Client: The target is an Asp23/Gls24 family envelope stress response protein from Evtepia, possibly a single domain of it.

Target sequence: MSESREYYSRSEPYGDVYISEEVLEMIAGAAALEVEGVTGLAGGTMSEQLLGRKKLSKGITILWESDNITINVSIQIRYGGTIPEVARKVQEAIVTSVEDTSGLKVAAVNVRVGGVTFEKPEA

Starting minibinder: SKITIVIKAKNAKELVEDFAEYLAKVFGVSKEDFMKPFENIEDEEKLLKEAIKRFRKIRKKAEKQ

Consultant: All structures and effects here come from structure prediction, not measurement, and real binding may differ.

Client: What does A9V/L48I do to the starting binder?

Consultant: Computed binding goes down sharply, and no reliable complex emerges. Binder Ala9, in a loop, grazes target Val23 and Met26, while Leu48 in helix 3 rests against target Met26, Ala30 and Leu56. Both replacements branch near the backbone and may fit poorly, but either could be responsible.

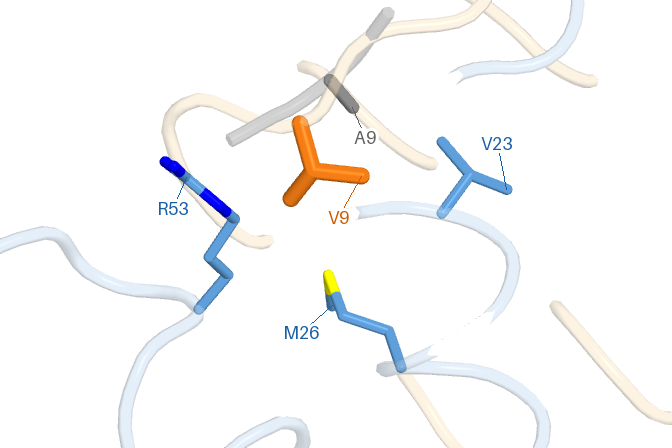
A9V near target Val23, Met26 and Arg53, with the old side chain gray, the new one orange and target residues blue. Only one of the repeated predictions is pictured each time, with dashes for its possible hydrogen bonds; the text goes by what most predictions agree on, which may be fewer bonds.

Client: And K2E/I3M?

Consultant: The predicted effect is neutral. Binder Glu2 has less contact with target Gly15 than lysine does. In the binder's strand, Met3 keeps the backbone hydrogen bonds to target Tyr14 and Asp16, which need no particular side chain, and still leans on Tyr14. The starting design remains the reference.

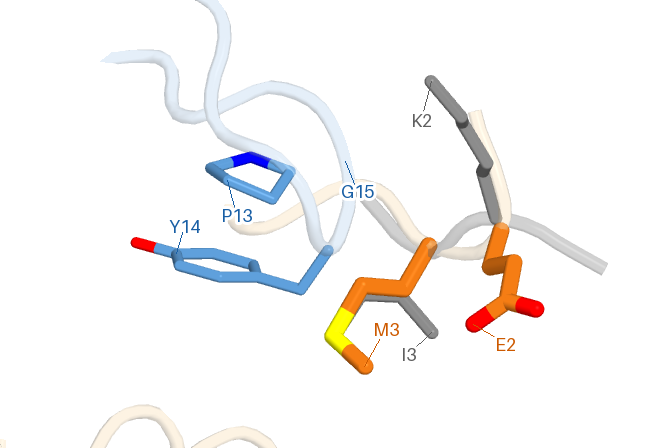
K2E/I3M beside target Pro13, Tyr14 and Gly15.

Client: What about F19I/R59Q?

Consultant: It is expected to hurt badly, leaving no dependable pose. In the reference, binder Phe19 in helix 1 lies against target Thr101, and Arg59 in helix 3 hydrogen-bonds to the target's Asp100 backbone. Shorter side chains may not reach this patch.

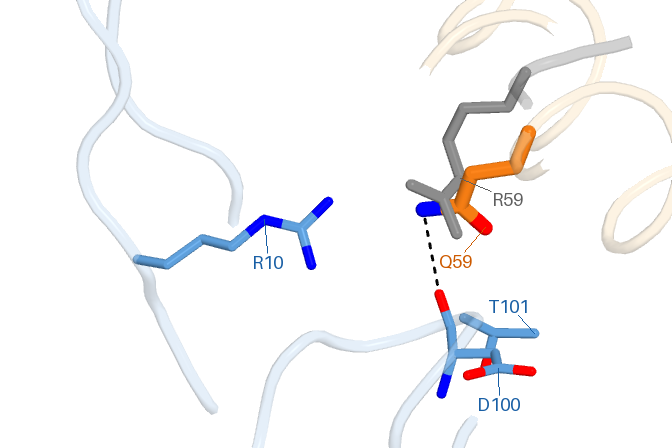
R59Q near target Arg10, Asp100 and Thr101.

Client: How does K2R/V6Y fare?

Consultant: Computed binding goes up, and this becomes the reference. Binder Arg2 keeps lysine's contact with target Gly15, adding a salt bridge to Asp16 and hydrogen bonds to the Glu12 and Gly15 backbones. Arginine's broad charged tip suits such a cluster of oxygens. Binder Tyr6 meets target Tyr7 and Tyr18 as valine does, but with an aromatic ring. Either mutation, or both, could supply the gain.

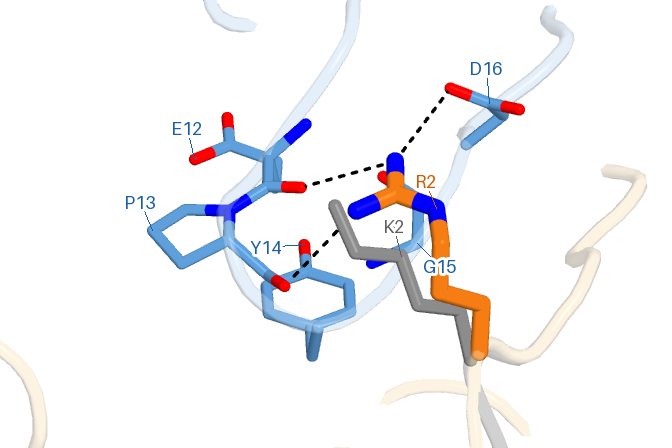
K2R beside the target stretch from Glu12 to Asp16.

Client: What happens with N11Q/R59P?

Consultant: The predicted effect is strongly negative, with no credible docking. Binder Asn11, in a loop, only brushes target Met26. Proline at binder position 59 cannot make arginine's hydrogen bond to target Asp100 and tends to disrupt helices, so it is the likelier culprit.

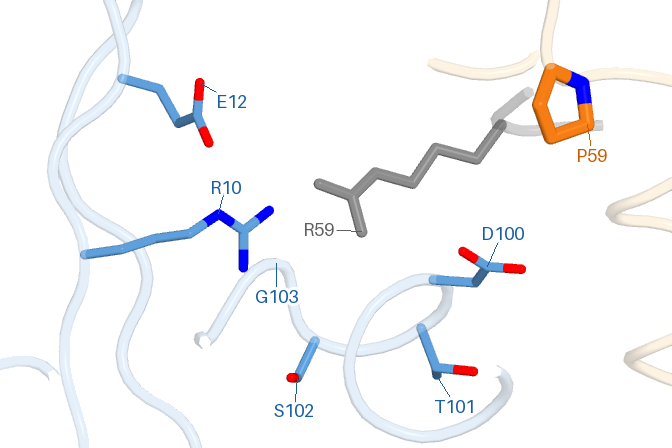
R59P laid onto the reference pose, near target Arg10, Asp100 and Thr101.

Client: And I3L/K49I?

Consultant: Computed binding holds steady, and the reference stays. Binder Leu3 preserves the strand pairing and the contact with target Tyr14. In helix 3, Ile49 sits against target Ala30 and Glu34 instead of Leu33 and Glu34, apparently an even trade.

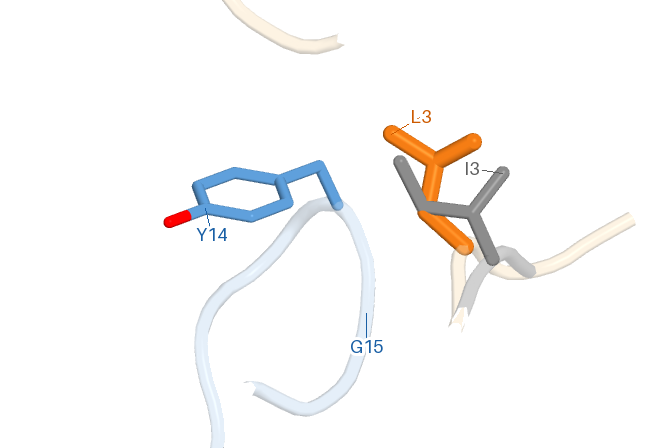
I3L beside target Tyr14 and Gly15.

Client: What does S1K/K10G/L15Y do?

Consultant: Expect it to hurt severely; the complex cannot be placed with confidence. Binder Ser1 hardly meets the target, but glycine removes the salt bridge from loop residue Lys10 to target Glu22. Tyrosine may also crowd the spot where binder Leu15, in helix 1, meets target Val23.

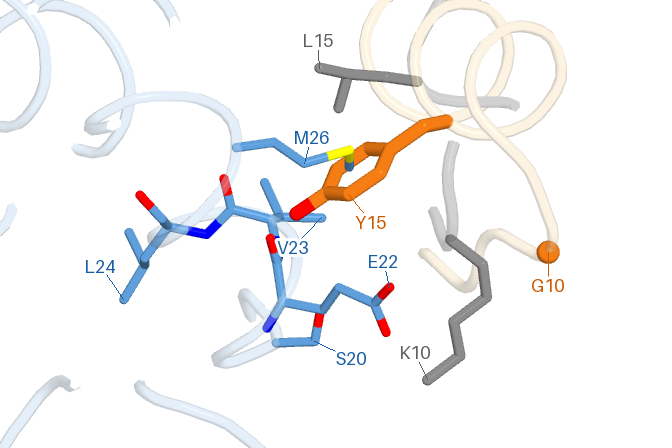
K10G and L15Y laid onto the reference pose, near target Glu22, Val23 and Met26.

Client: What about A9I/K10L?

Consultant: Computed binding falls steeply, without a trustworthy pose. Leucine cannot pair with target Glu22 as binder Lys10 does. Isoleucine, like valine earlier, enlarges binder position 9, where there may be little room beside target Val23 and Met26.

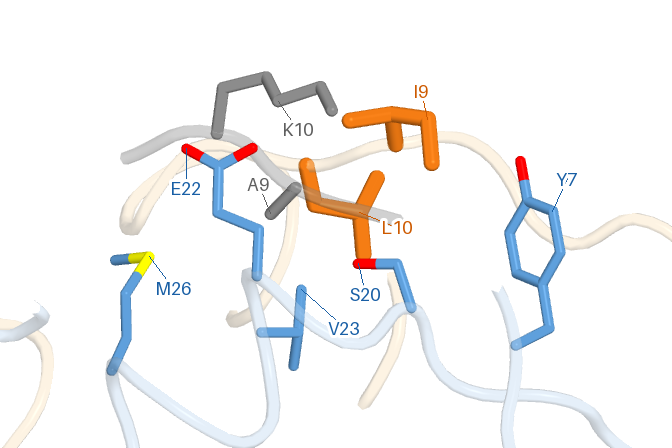
A9I/K10L near target Ser20, Glu22, Val23 and Met26.

Client: And I3L/K10S/K49I?

Consultant: No real change is predicted. Binder Leu3 and Ile49 behave as before, while Ser10 gives up the salt bridge to target Glu22. Binder Arg2 also loses its hydrogen bonds to the target backbone. The Glu22 bridge thus seems dispensable, which points toward the accompanying mutations in the previous two steps.

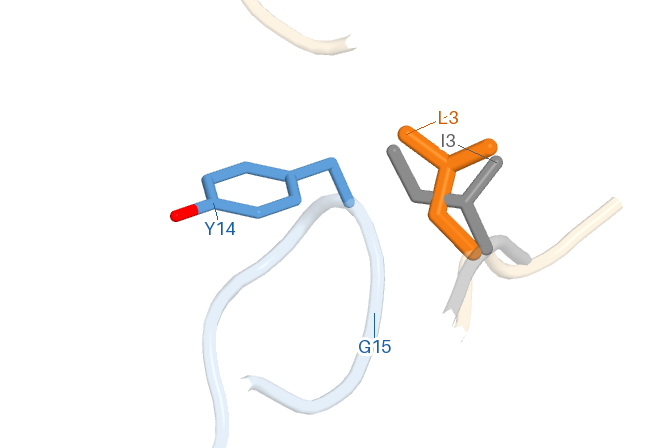
I3L next to target Tyr14 and Gly15.

Client: How does Y22F/K49I turn out?

Consultant: It is expected neither to help nor to hurt. Without its hydroxyl, binder residue 22 in helix 1 loses hydrogen bonds to target Arg10 and Tyr14, but the ring still rests on Val17. Binder Ile49 again meets target Ala30 and Glu34. The ring may matter more than the hydroxyl.

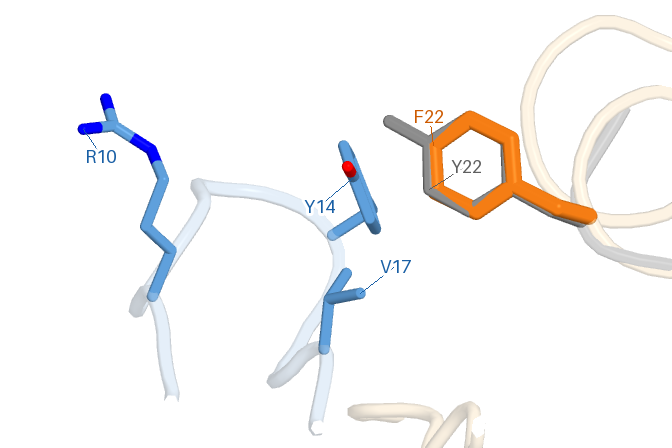
Y22F among target Arg10, Tyr14 and Val17.

Client: What about A12D/K49R?

Consultant: The predicted effect is strongly negative. Binder Arg49 trades contact with target Leu33 for Leu56 and forms a salt bridge with Glu34. However, binder Asp12 in helix 1 loses alanine's light touch on target Met26, Lys10 loses its salt bridge, and Arg2 its hydrogen bonds to the target backbone. A charge near hydrophobic Met26 may unsettle the fit, though that is not isolated.

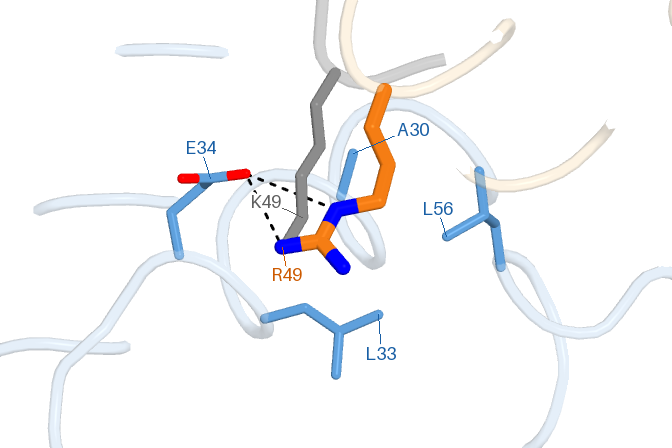
K49R near target Ala30, Leu33, Glu34 and Leu56.

Client: And E44Q/F55L/R59M, all in the binder's helix 3?

Consultant: Computed binding goes down. Binder Gln44 has less contact with target Leu56, Leu55 still reaches target Thr101, and Met59 loses the hydrogen bond to target Asp100. Binder Phe19 also leaves Thr101. Several small losses may add up.

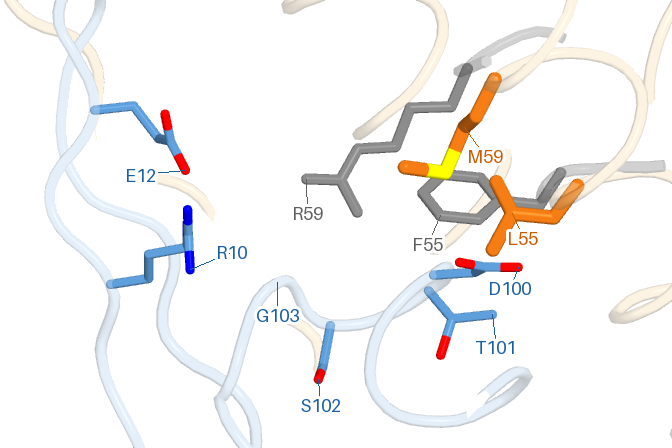
F55L and R59M near target Arg10, Asp100 and Thr101.

Client: What does A9F/L48H do?

Consultant: It is expected to hurt a great deal, and no convincing complex forms. Phenylalanine puts a large ring in binder Ala9's place, while histidine brings polarity to Leu48's hydrophobic site among target Met26, Ala30 and Leu56. Either could spoil the fit.

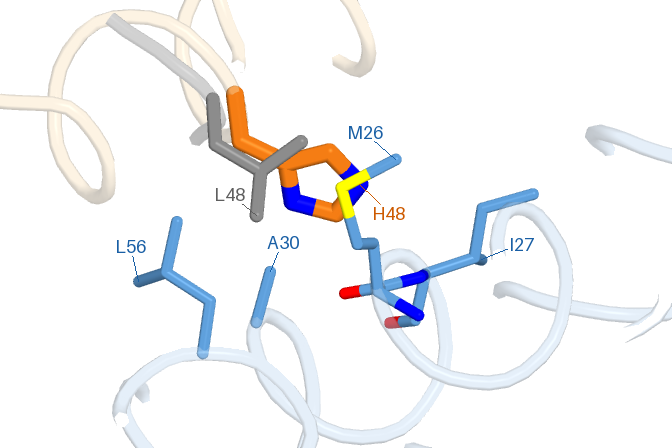
L48H laid onto the reference pose, among target Met26, Ile27, Ala30 and Leu56.

Client: How about Y22R/I52L?

Consultant: Computed binding drops heavily, with the pose unresolved. Arginine replaces binder Tyr22's ring with a positive charge near target Arg10, plausibly causing repulsion. Leucine also reshapes binder position 52 in helix 3, where isoleucine fits against target Ile27.

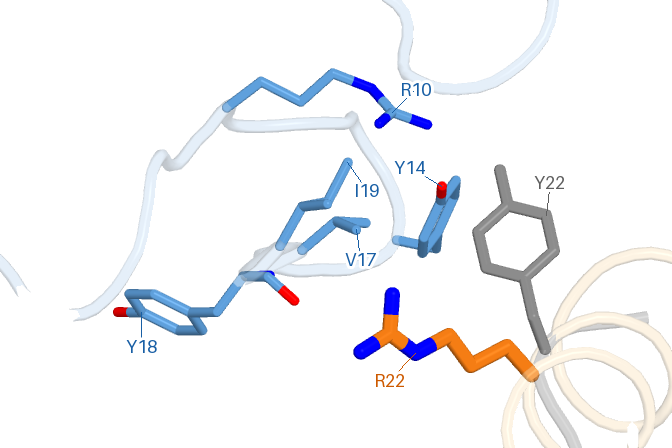
Y22R laid onto the reference pose, near target Arg10, Tyr14 and Val17.

Client: And K10N/N11S?

Consultant: The predicted effect is negative. Binder Asn10 loses the salt bridge to target Glu22, while Ser11 skims target Met26 much as asparagine does. Since the K10S variant tolerates losing that bridge, the contacts alone don't explain this.

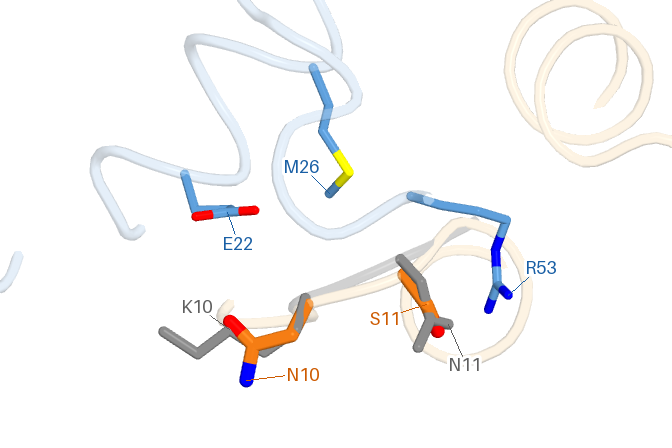
K10N/N11S near target Glu22, Met26 and Arg53.

Client: What happens with K10Y/Y22F/K49G?

Consultant: Computed binding stays about level. Binder Tyr10 exchanges the bridge to target Glu22 for packing and a hydrogen bond with target Arg5. Binder Phe22 lies against target Tyr14 without hydrogen bonding, and Gly49 keeps only faint contact with target Glu34. The new Arg5 contacts may offset the losses.

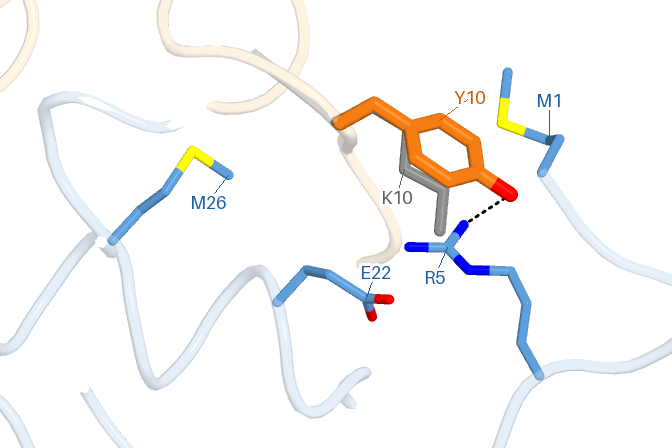
K10Y near target Arg5, Glu22 and Met26.

Client: What about K8A/F19Y?

Consultant: This is expected to hurt. Binder loop residue 8 still meets target Tyr7 as alanine, but Tyr19 only grazes target Ile27 and Thr101, and binder Lys10 loses its salt bridge. The added hydroxyl may sit badly in a largely nonpolar spot.

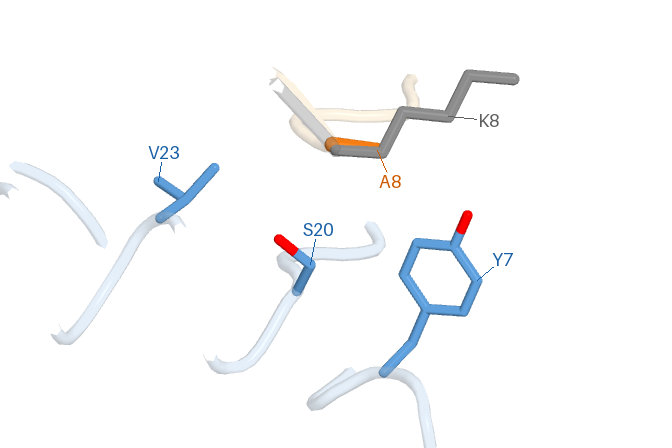
K8A near target Tyr7, Ser20 and Val23.

Client: And F55Q/R59H?

Consultant: Computed binding goes down. Polar binder Gln55 loses most of phenylalanine's contact with target Thr101, and His59 no longer hydrogen-bonds to target Asp100. Binder Lys49 gains a salt bridge to target Glu34, apparently too little to compensate.

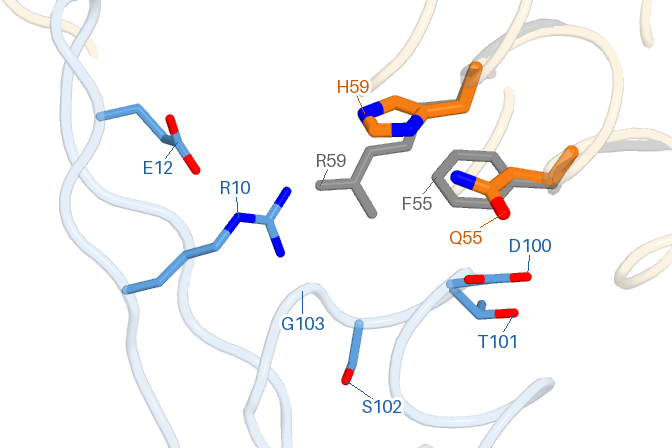
F55Q/R59H near target Arg10, Asp100 and Thr101.

Client: How does I3L/F38L/R59K fare?

Consultant: The predicted effect is positive, making this the reference. Binder Leu3 keeps its strand contacts, and Lys59 retains the hydrogen bond to target Asp100, still near the like-charged target Arg10. Binder residue 38, in helix 2, has no lasting target contact before or after, and Phe19 leaves target Thr101. These contacts don't explain the gain. I3L appears in neutral steps, so the other mutations may contribute, perhaps through the binder's internal packing.

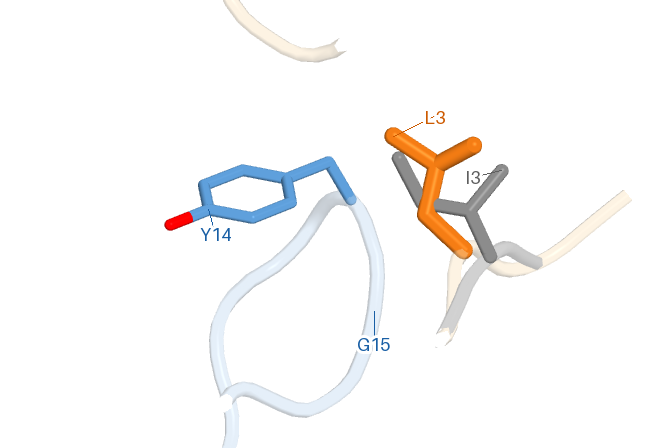
I3L alongside target Tyr14 and Gly15.

Client: Which design is best overall?

Consultant: That one, carrying K2R/I3L/V6Y/F38L/R59K. Its computed binding is far above the starting design's, and its interface is confidently predicted.

Final sequence: SRLTIYIKAKNAKELVEDFAEYLAKVFGVSKEDFMKPLENIEDEEKLLKEAIKRFRKIKKKAEKQ

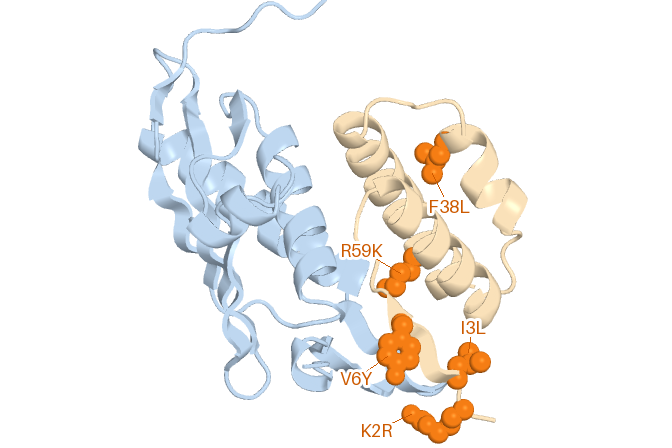
The final complex, with the target pale blue, the binder pale orange and side chains that differ from the start as orange spheres.

Client: So what does this target want from a binder?

Consultant: The predictions favor a strand that pairs through binder residues 3, 5 and 7 with target Tyr14, Asp16, Tyr18 and Ser20. Position 3 accepts several hydrophobic side chains. Arginine at 2, facing target Asp16, and tyrosine at 6, against target Tyr7 and Tyr18, are favored as a pair.

Hydrophobic binder residues cover the target's helices: Leu15 on Val23, Leu48 on Met26 and Ala30, Ile52 on Ile27, and Phe55 on Thr101. Binder position 22 suits an aromatic ring near target Tyr14 and Val17. Binder Lys53 and Arg56 form salt bridges with target Glu34 and Asp100, though neither is varied here. Position 59 favors lysine or arginine reaching the Asp100 backbone, while positions 10 and 49 are more forgiving.

The predictions argue against enlarging binder Ala9, replacing Phe19 or Leu48, putting a charge at 12 or 22, or placing proline in helix 3. Each warning comes from combined mutations, so the individual causes remain inferences.